A binder for this DUF192 domain-containing protein, from a Syntrophomonadaceae bacterium, faces a mixed chemical problem. It must cover exposed aromatic and methionine side chains while finding partners for the backbone groups and positive charges that lie among them. Every structure and every effect on binding described here comes from computation, not measurement.

Target sequence: MKSRHYAAISSKNINIGDRIATAGKFWDRFRGLLGRPGLEEGEGLLISPCWSIHCFGMKFAIDAIFLDEDFRVVSIHPDMKPGAMASNRKARCVLELKAGEAARHNIQVGEPLIIEPSTR

Starting minibinder, 79 residues: DEEAEELRRLIAEVAGENGGYDADEVYYLLFERRDDGTFELLVPEPVSEEEAKRVASRFKEENPDDGLNNLIVIPVKKQ

In silico complex, binder last:
Amino acid sequence: MKSRHYAAISSKNINIGDRIATAGKFWDRFRGLLGRPGLEEGEGLLISPCWSIHCFGMKFAIDAIFLDEDFRVVSIHPDMKPGAMASNRKARCVLELKAGEAARHNIQVGEPLIIEPSTR
Amino acid sequence: DEEAEELRRLIAEVAGENGGYDADEVYYLLFERRDDGTFELLVPEPVSEEEAKRVASRFKEENPDDGLNNLIVIPVKKQ
Repeated sequence: MKSRHYAAISSKNINIGDRIATAGKFWDRFRGLLGRPGLEEGEGLLISPCWSIHCFGMKFAIDAIFLDEDFRVVSIHPDMKPGAMASNRKARCVLELKAGEAARHNIQVGEPLIIEPSTR
Repeated sequence: DEEAEELRRLIAEVAGENGGYDADEVYYLLFERRDDGTFELLVPEPVSEEEAKRVASRFKEENPDDGLNNLIVIPVKKQ
């Protein structure tokens, strides 16, 4: 809520989301998801540094996109339901989006994502 | 998957089924994920957010290479 730092993320010159929370303390980010009914289009979280996530305590599914230090996609975990876990030690950060967004934007393993500061 | 199923079992053993409750009543279990895919419980019972933050800070200091990546924080209702 008072977090304050957002990014815009794009691939192939197409915007994937412009309300991607990128900063804040671990606990603020963690609590931000626990009570929510879901993520909205254009919304997401970029967790860095990170190579492992879980969905225990969540009430909705997400798409998790694992990125290396150059923001290239190393794995995609679509439709991670509450209680799911995923890890990829090659990752250095994880992008979490509304479930279905990875497929909707045709995000592929190996492609680079562009991360920019958001005006919002 | 096998890791998630094992963790789900351990959560149920210590705290019962993890249900959705009022945020004011949320407590936490903290596990360390071990290299062999097992989990070690770091607190004997569900703890407050304040206590969980202290455990997490200590864990990060003790694990400089992986930071918090092997710390598993599970929201539960205290019972």

At the outset, the binder's first helix lies against target F56 and M85, and its second against target W27. Its third strand hydrogen-bonds to target H54, and the preceding loop meets target W51. Each mutant alters the binder and is compared with the reference, the best design so far.

## Mutant 1: A23L

A23L is predicted to bind much more tightly than the starting design. The loop alanine only grazes target R31, whereas leucine reaches target L34 and G35. Elsewhere, binder I72 picks up target H54, and binder L68 leaves target F26. The likely gain is that leucine buries nonpolar surface a methyl group cannot reach. This mutant becomes the reference.

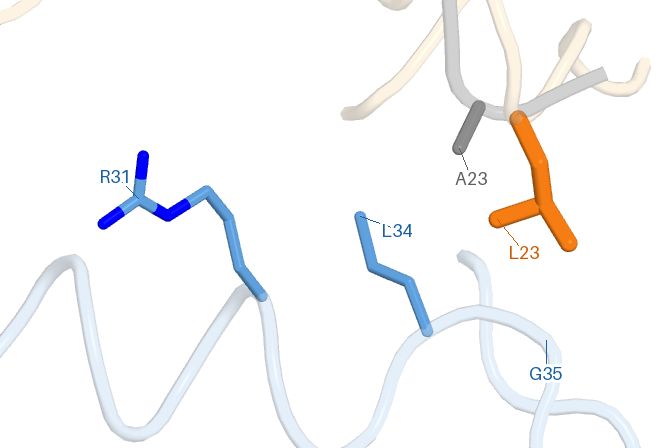
A23L beside target R31, L34 and G35, with the old side chain gray, the new one orange and target residues blue. Each close-up shows one of several predicted models, with close polar atoms joined by dashes; only those that persist from model to model count as bonds in the text.

## Mutant 2: E49W

E49W, in the second helix, is predicted to impair binding severely. The glutamate lies against target R31 and forms a salt bridge with it; with tryptophan, the binder cannot be placed reliably. Trading a complementary charge for a bulky ring probably explains this, and E49 stays.

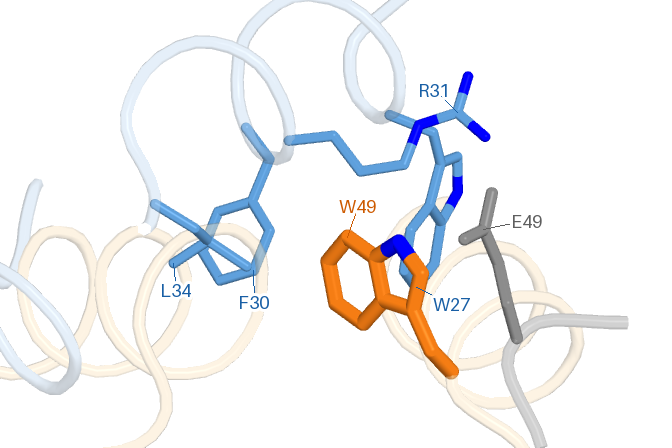
E49W laid onto the reference pose, with target W27, F30, R31 and L34.

## Mutant 3: N69I

N69I is a far poorer predicted binder. In the loop before the third strand, asparagine nestles against target C50 and W51 and hydrogen-bonds to the backbone of W51 and S52. Isoleucine yields no dependable complex. Its side chain cannot make those bonds, so it would presumably cover polar backbone without satisfying it.

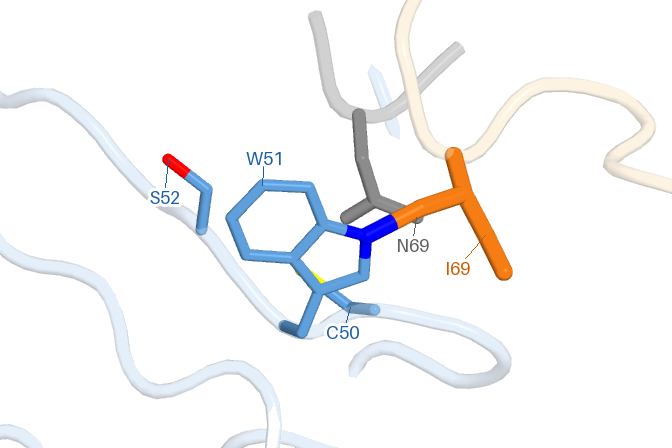
N69I with target C50, W51 and S52.

## Mutant 4: R33I

R33I, in the first strand, is expected to hurt badly. Arginine hydrogen-bonds to target S52, and the isoleucine mutant finds no convincing position on the target. The cause could be the missing bond or the arrival of a branched hydrocarbon beside a polar group; this mutant alone cannot separate the two.

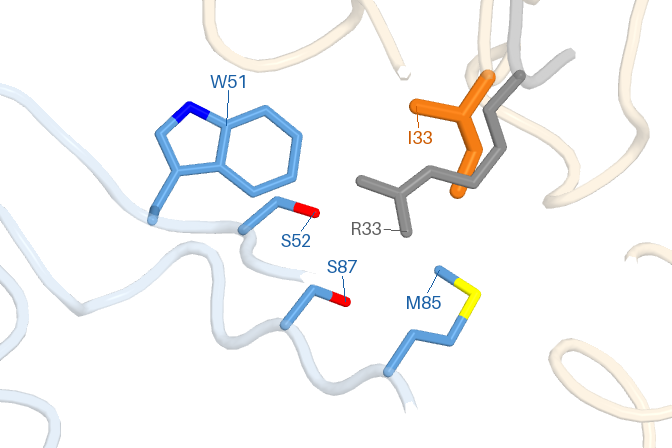
R33I near target W51, S52, M85 and S87.

## Mutant 5: D66S

D66S is predicted to bind much more weakly. This loop aspartate rests against target W51, hydrogen-bonds to it and pairs with the charge of target R89. With serine, the arrangement of the complex becomes uncertain. A short, neutral hydroxyl is apparently no substitute for a carboxylate here, and the reference still carries only A23L.

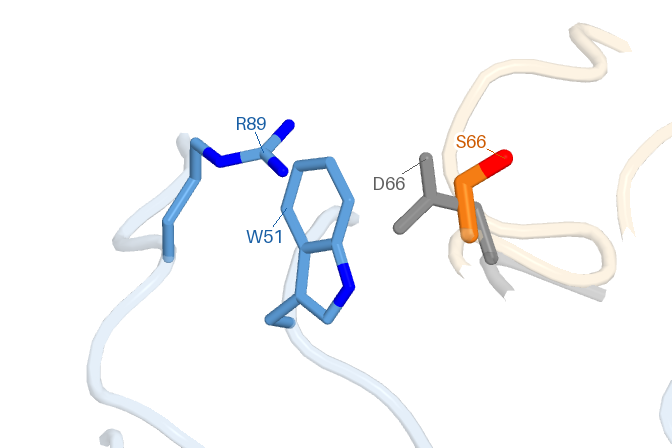
D66S with target W51 and R89.

## Mutant 6: I72F

I72F, in the third strand, is predicted to improve binding. Isoleucine touches target H54 alone, while phenylalanine spans H54 and M85. Binder N69 also settles against target S52, adding a hydrogen bond from its own backbone, although binder L7 loses target M85. An aromatic ring pairs well with both histidine and methionine, which plausibly accounts for the gain. I72F joins A23L in the reference.

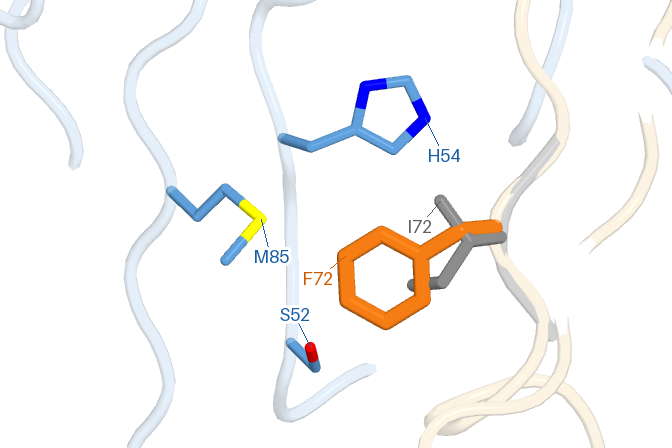
I72F beside target S52, H54 and M85.

## Mutant 7: N69M

N69M is predicted to be very harmful. In the current reference, asparagine hydrogen-bonds to target R29 as well as the W51 and S52 backbone. Methionine lies along target P49, C50 and W51 but makes none of these bonds. Contacts shift elsewhere too: binder L7 regains target M85, for instance, while binder Y21 loses its hydrogen bond to target G57. Nonpolar contact seems unable to repay the lost polar network.

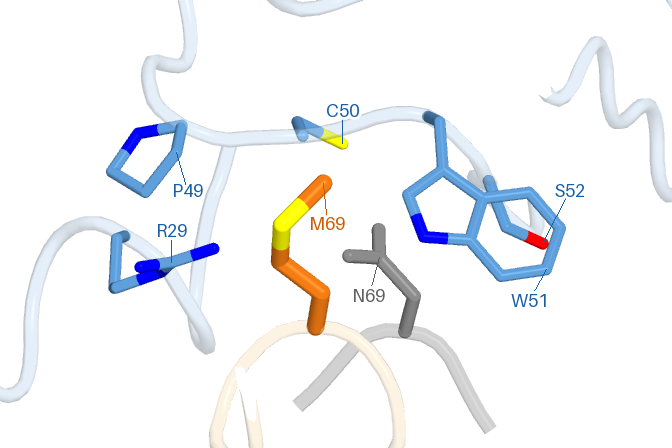
N69M among target R29, P49, C50, W51 and S52.

## Mutant 8: R8K

R8K, in the first helix, is predicted to be harmless, leaving binding about the same. Arginine only brushes target F56 and G83 in the reference, and lysine leans on F56. Both are long and positively charged, and either seems adequate for this modest role. The reference keeps R8.

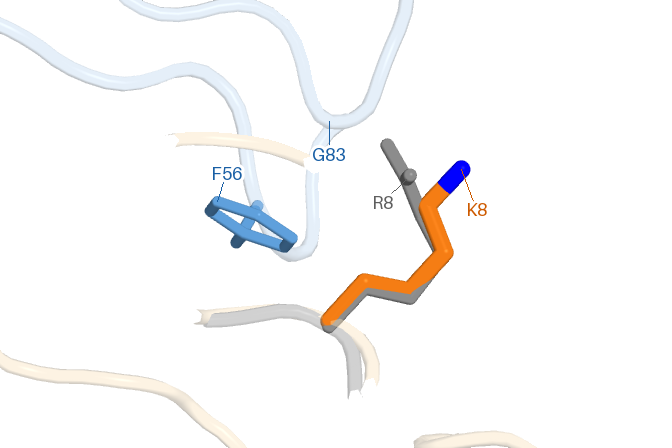
R8K with target F56 and G83.

## Mutant 9: I74A

I74A is a poorer predicted binder. From the third strand, isoleucine covers target H54 and F56, whereas alanine scarcely reaches F56. Binder L7 gains target M85 and binder V73 gains target F26, but these apparently do not offset the gap left by the smaller side chain. I74 is retained.

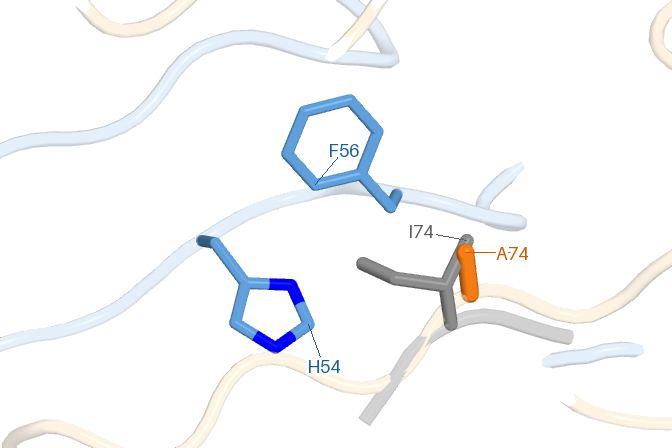
I74A beside target H54 and F56.

## Mutant 10: P75M

P75M is expected to hurt binding greatly. This third-strand proline fits against target L34 and G57, and no trustworthy complex emerges with methionine. Glycine allows a close approach to the target backbone, so I suspect that the compact ring fits where a long side chain cannot. Proline's restraint on the binder backbone may also matter.

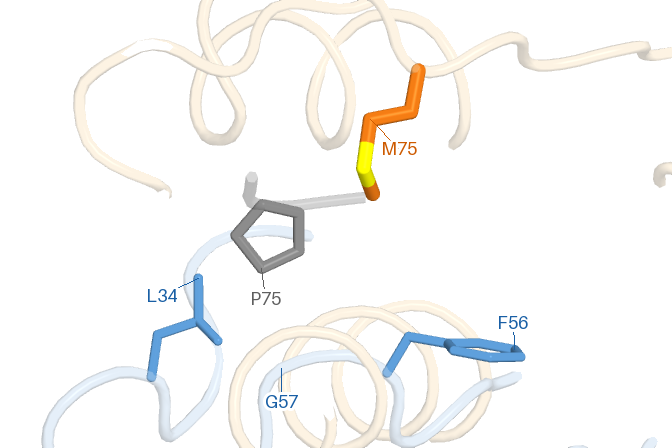
P75M laid onto the reference pose, with target L34, F56 and G57.

## Mutant 11: R33H

R33H is a better predicted binder. Arginine's hydrogen bond to target S52 disappears, and histidine makes no persistent target contact, so local contacts do not explain the result. Farther away, binder N18 gains contact with target F56 and a hydrogen bond to the G57 backbone. Binder Y21 trades a bond to target G57 for a backbone-to-backbone bond with target G35, while binder L23 and P75 lose target G35 and G57, respectively.

The S52 bond thus looks dispensable, suggesting that the trouble with R33I lies in isoleucine's shape or hydrophobicity. R33H is carried forward with A23L and I72F.

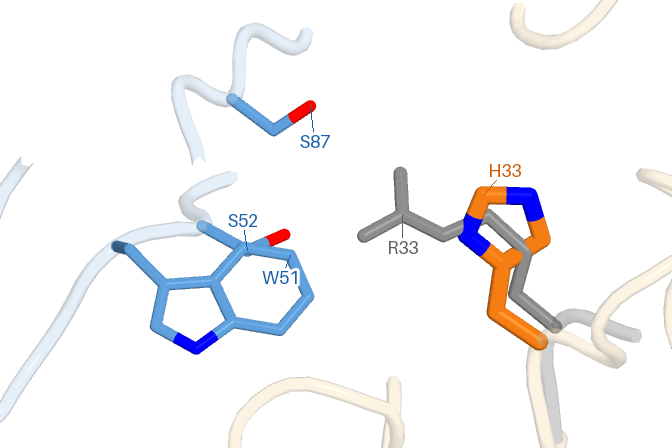
R33H near target W51, S52 and S87.

## Mutant 12: I11V

I11V is predicted to bind more weakly than the new reference. Isoleucine reaches from the first helix to target F56, but valine, one carbon smaller, has no lasting contact with the target. Since both are branched and hydrophobic, reach is the probable difference, and I11 stays.

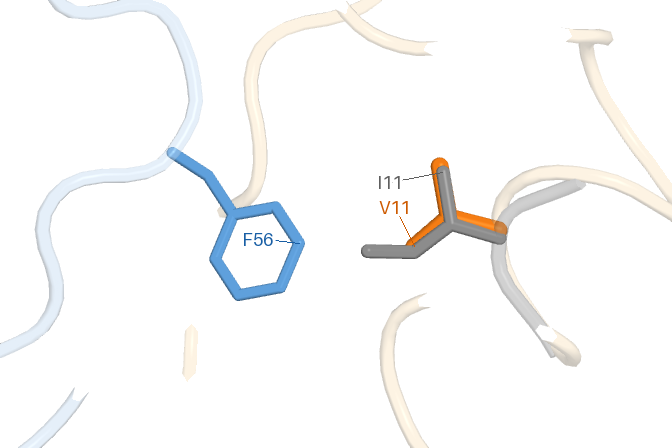
I11V with target F56.

## Mutant 13: D22Y

D22Y is predicted to impair binding sharply. The loop aspartate forms a salt bridge with target K59, and the tyrosine mutant has no well-defined placement. Tyrosine removes the negative charge and adds considerable bulk next to binder L23; either could unsettle this loop's approach to the target.

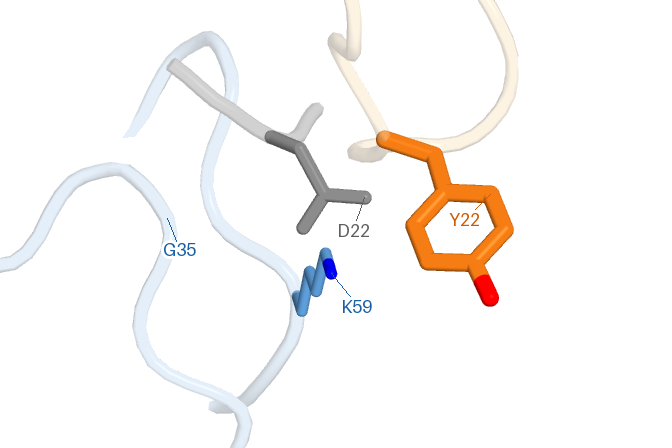
D22Y laid onto the reference pose, with target G35 and K59.

## Mutant 14: Y27D

Y27D, in the first strand, is a much poorer predicted binder. Binder Y27 has no consistent contact with the target, yet aspartate here leaves the complex unresolved. Interface contacts offer no explanation. The tyrosine may support the binder's own fold, a job that a small, charged residue with low strand propensity would do poorly.

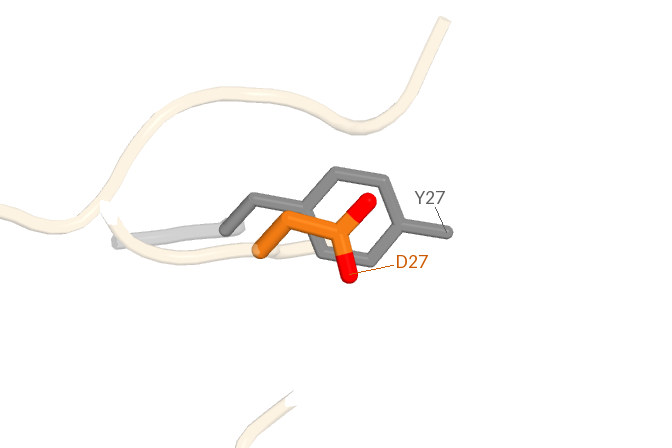
Y27D, with no target residue close enough to be drawn.

## Mutant 15: N69S

N69S is predicted to bind far more weakly. Serine still touches target W51 and hydrogen-bonds to its backbone, but gives up asparagine's bonds to target R29 and S52 and its contact with C50. Binder N70 gains target W51, while the recently acquired interactions of binder N18 and Y21 vanish. Serine is polar but seems too short to span the site.

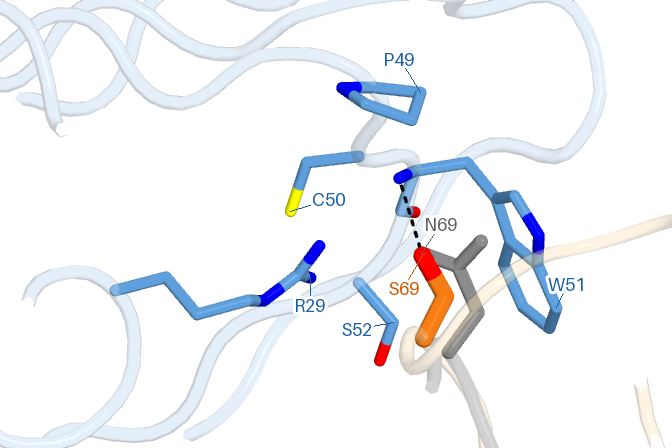
N69S among target R29, P49, C50, W51 and S52.

## Mutant 16: N69Q

N69Q is predicted to be strongly harmful. Glutamine preserves the contacts with target C50 and W51 and the bond to the W51 backbone, but bonds to the backbone of target P49 in place of R29 and S52. The extra methylene probably puts the amide out of register. Together with isoleucine, methionine and serine, it suggests that this position needs both asparagine's chemistry and its length.

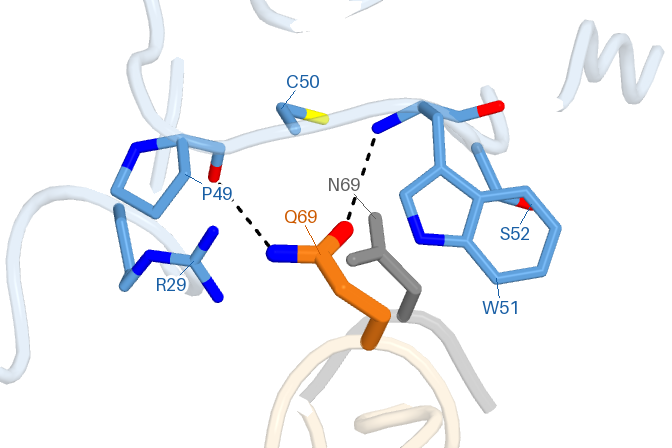
N69Q among target R29, P49, C50, W51 and S52.

## The resulting design

The best design combines A23L, I72F and R33H. It is predicted to bind much more tightly than the start, and its interface is modelled with confidence.

Final sequence: DEEAEELRRLIAEVAGENGGYDLDEVYYLLFEHRDDGTFELLVPEPVSEEEAKRVASRFKEENPDDGLNNLFVIPVKKQ

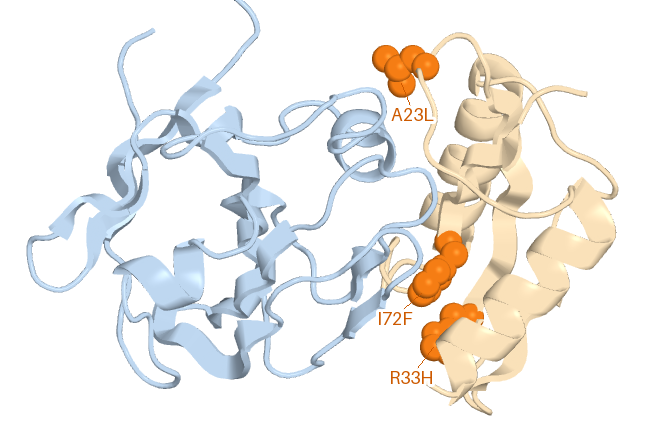
The whole final complex, with the target pale blue, the binder pale orange and side chains that differ from the start as orange spheres.

## What this target wants

The predictions favor hydrophobic side chains large enough to reach the target's exposed nonpolar surface: leucine at binder position 23 against target L34, phenylalanine at 72 across target H54 and M85, and isoleucines at 11 and 74 against target F56. Compact proline is preferred to methionine at 75, beside target L34.

Around that surface they favor closely matched polar partners. Binder position 69 wants asparagine for target R29 and the W51 and S52 backbone. Binder D22, E49 and D66 are best left acidic, facing target K59, R31 and the W51 and R89 region, although each is compared with only one replacement. Away from direct contact, histidine is the preferred residue of those tried at binder position 33, and tyrosine at 27.

The changes to avoid, on these predictions, are shortening the side chains around target F56, removing those negative charges, placing isoleucine at 33 or aspartate at 27, and replacing binder N69, even with a close chemical relative.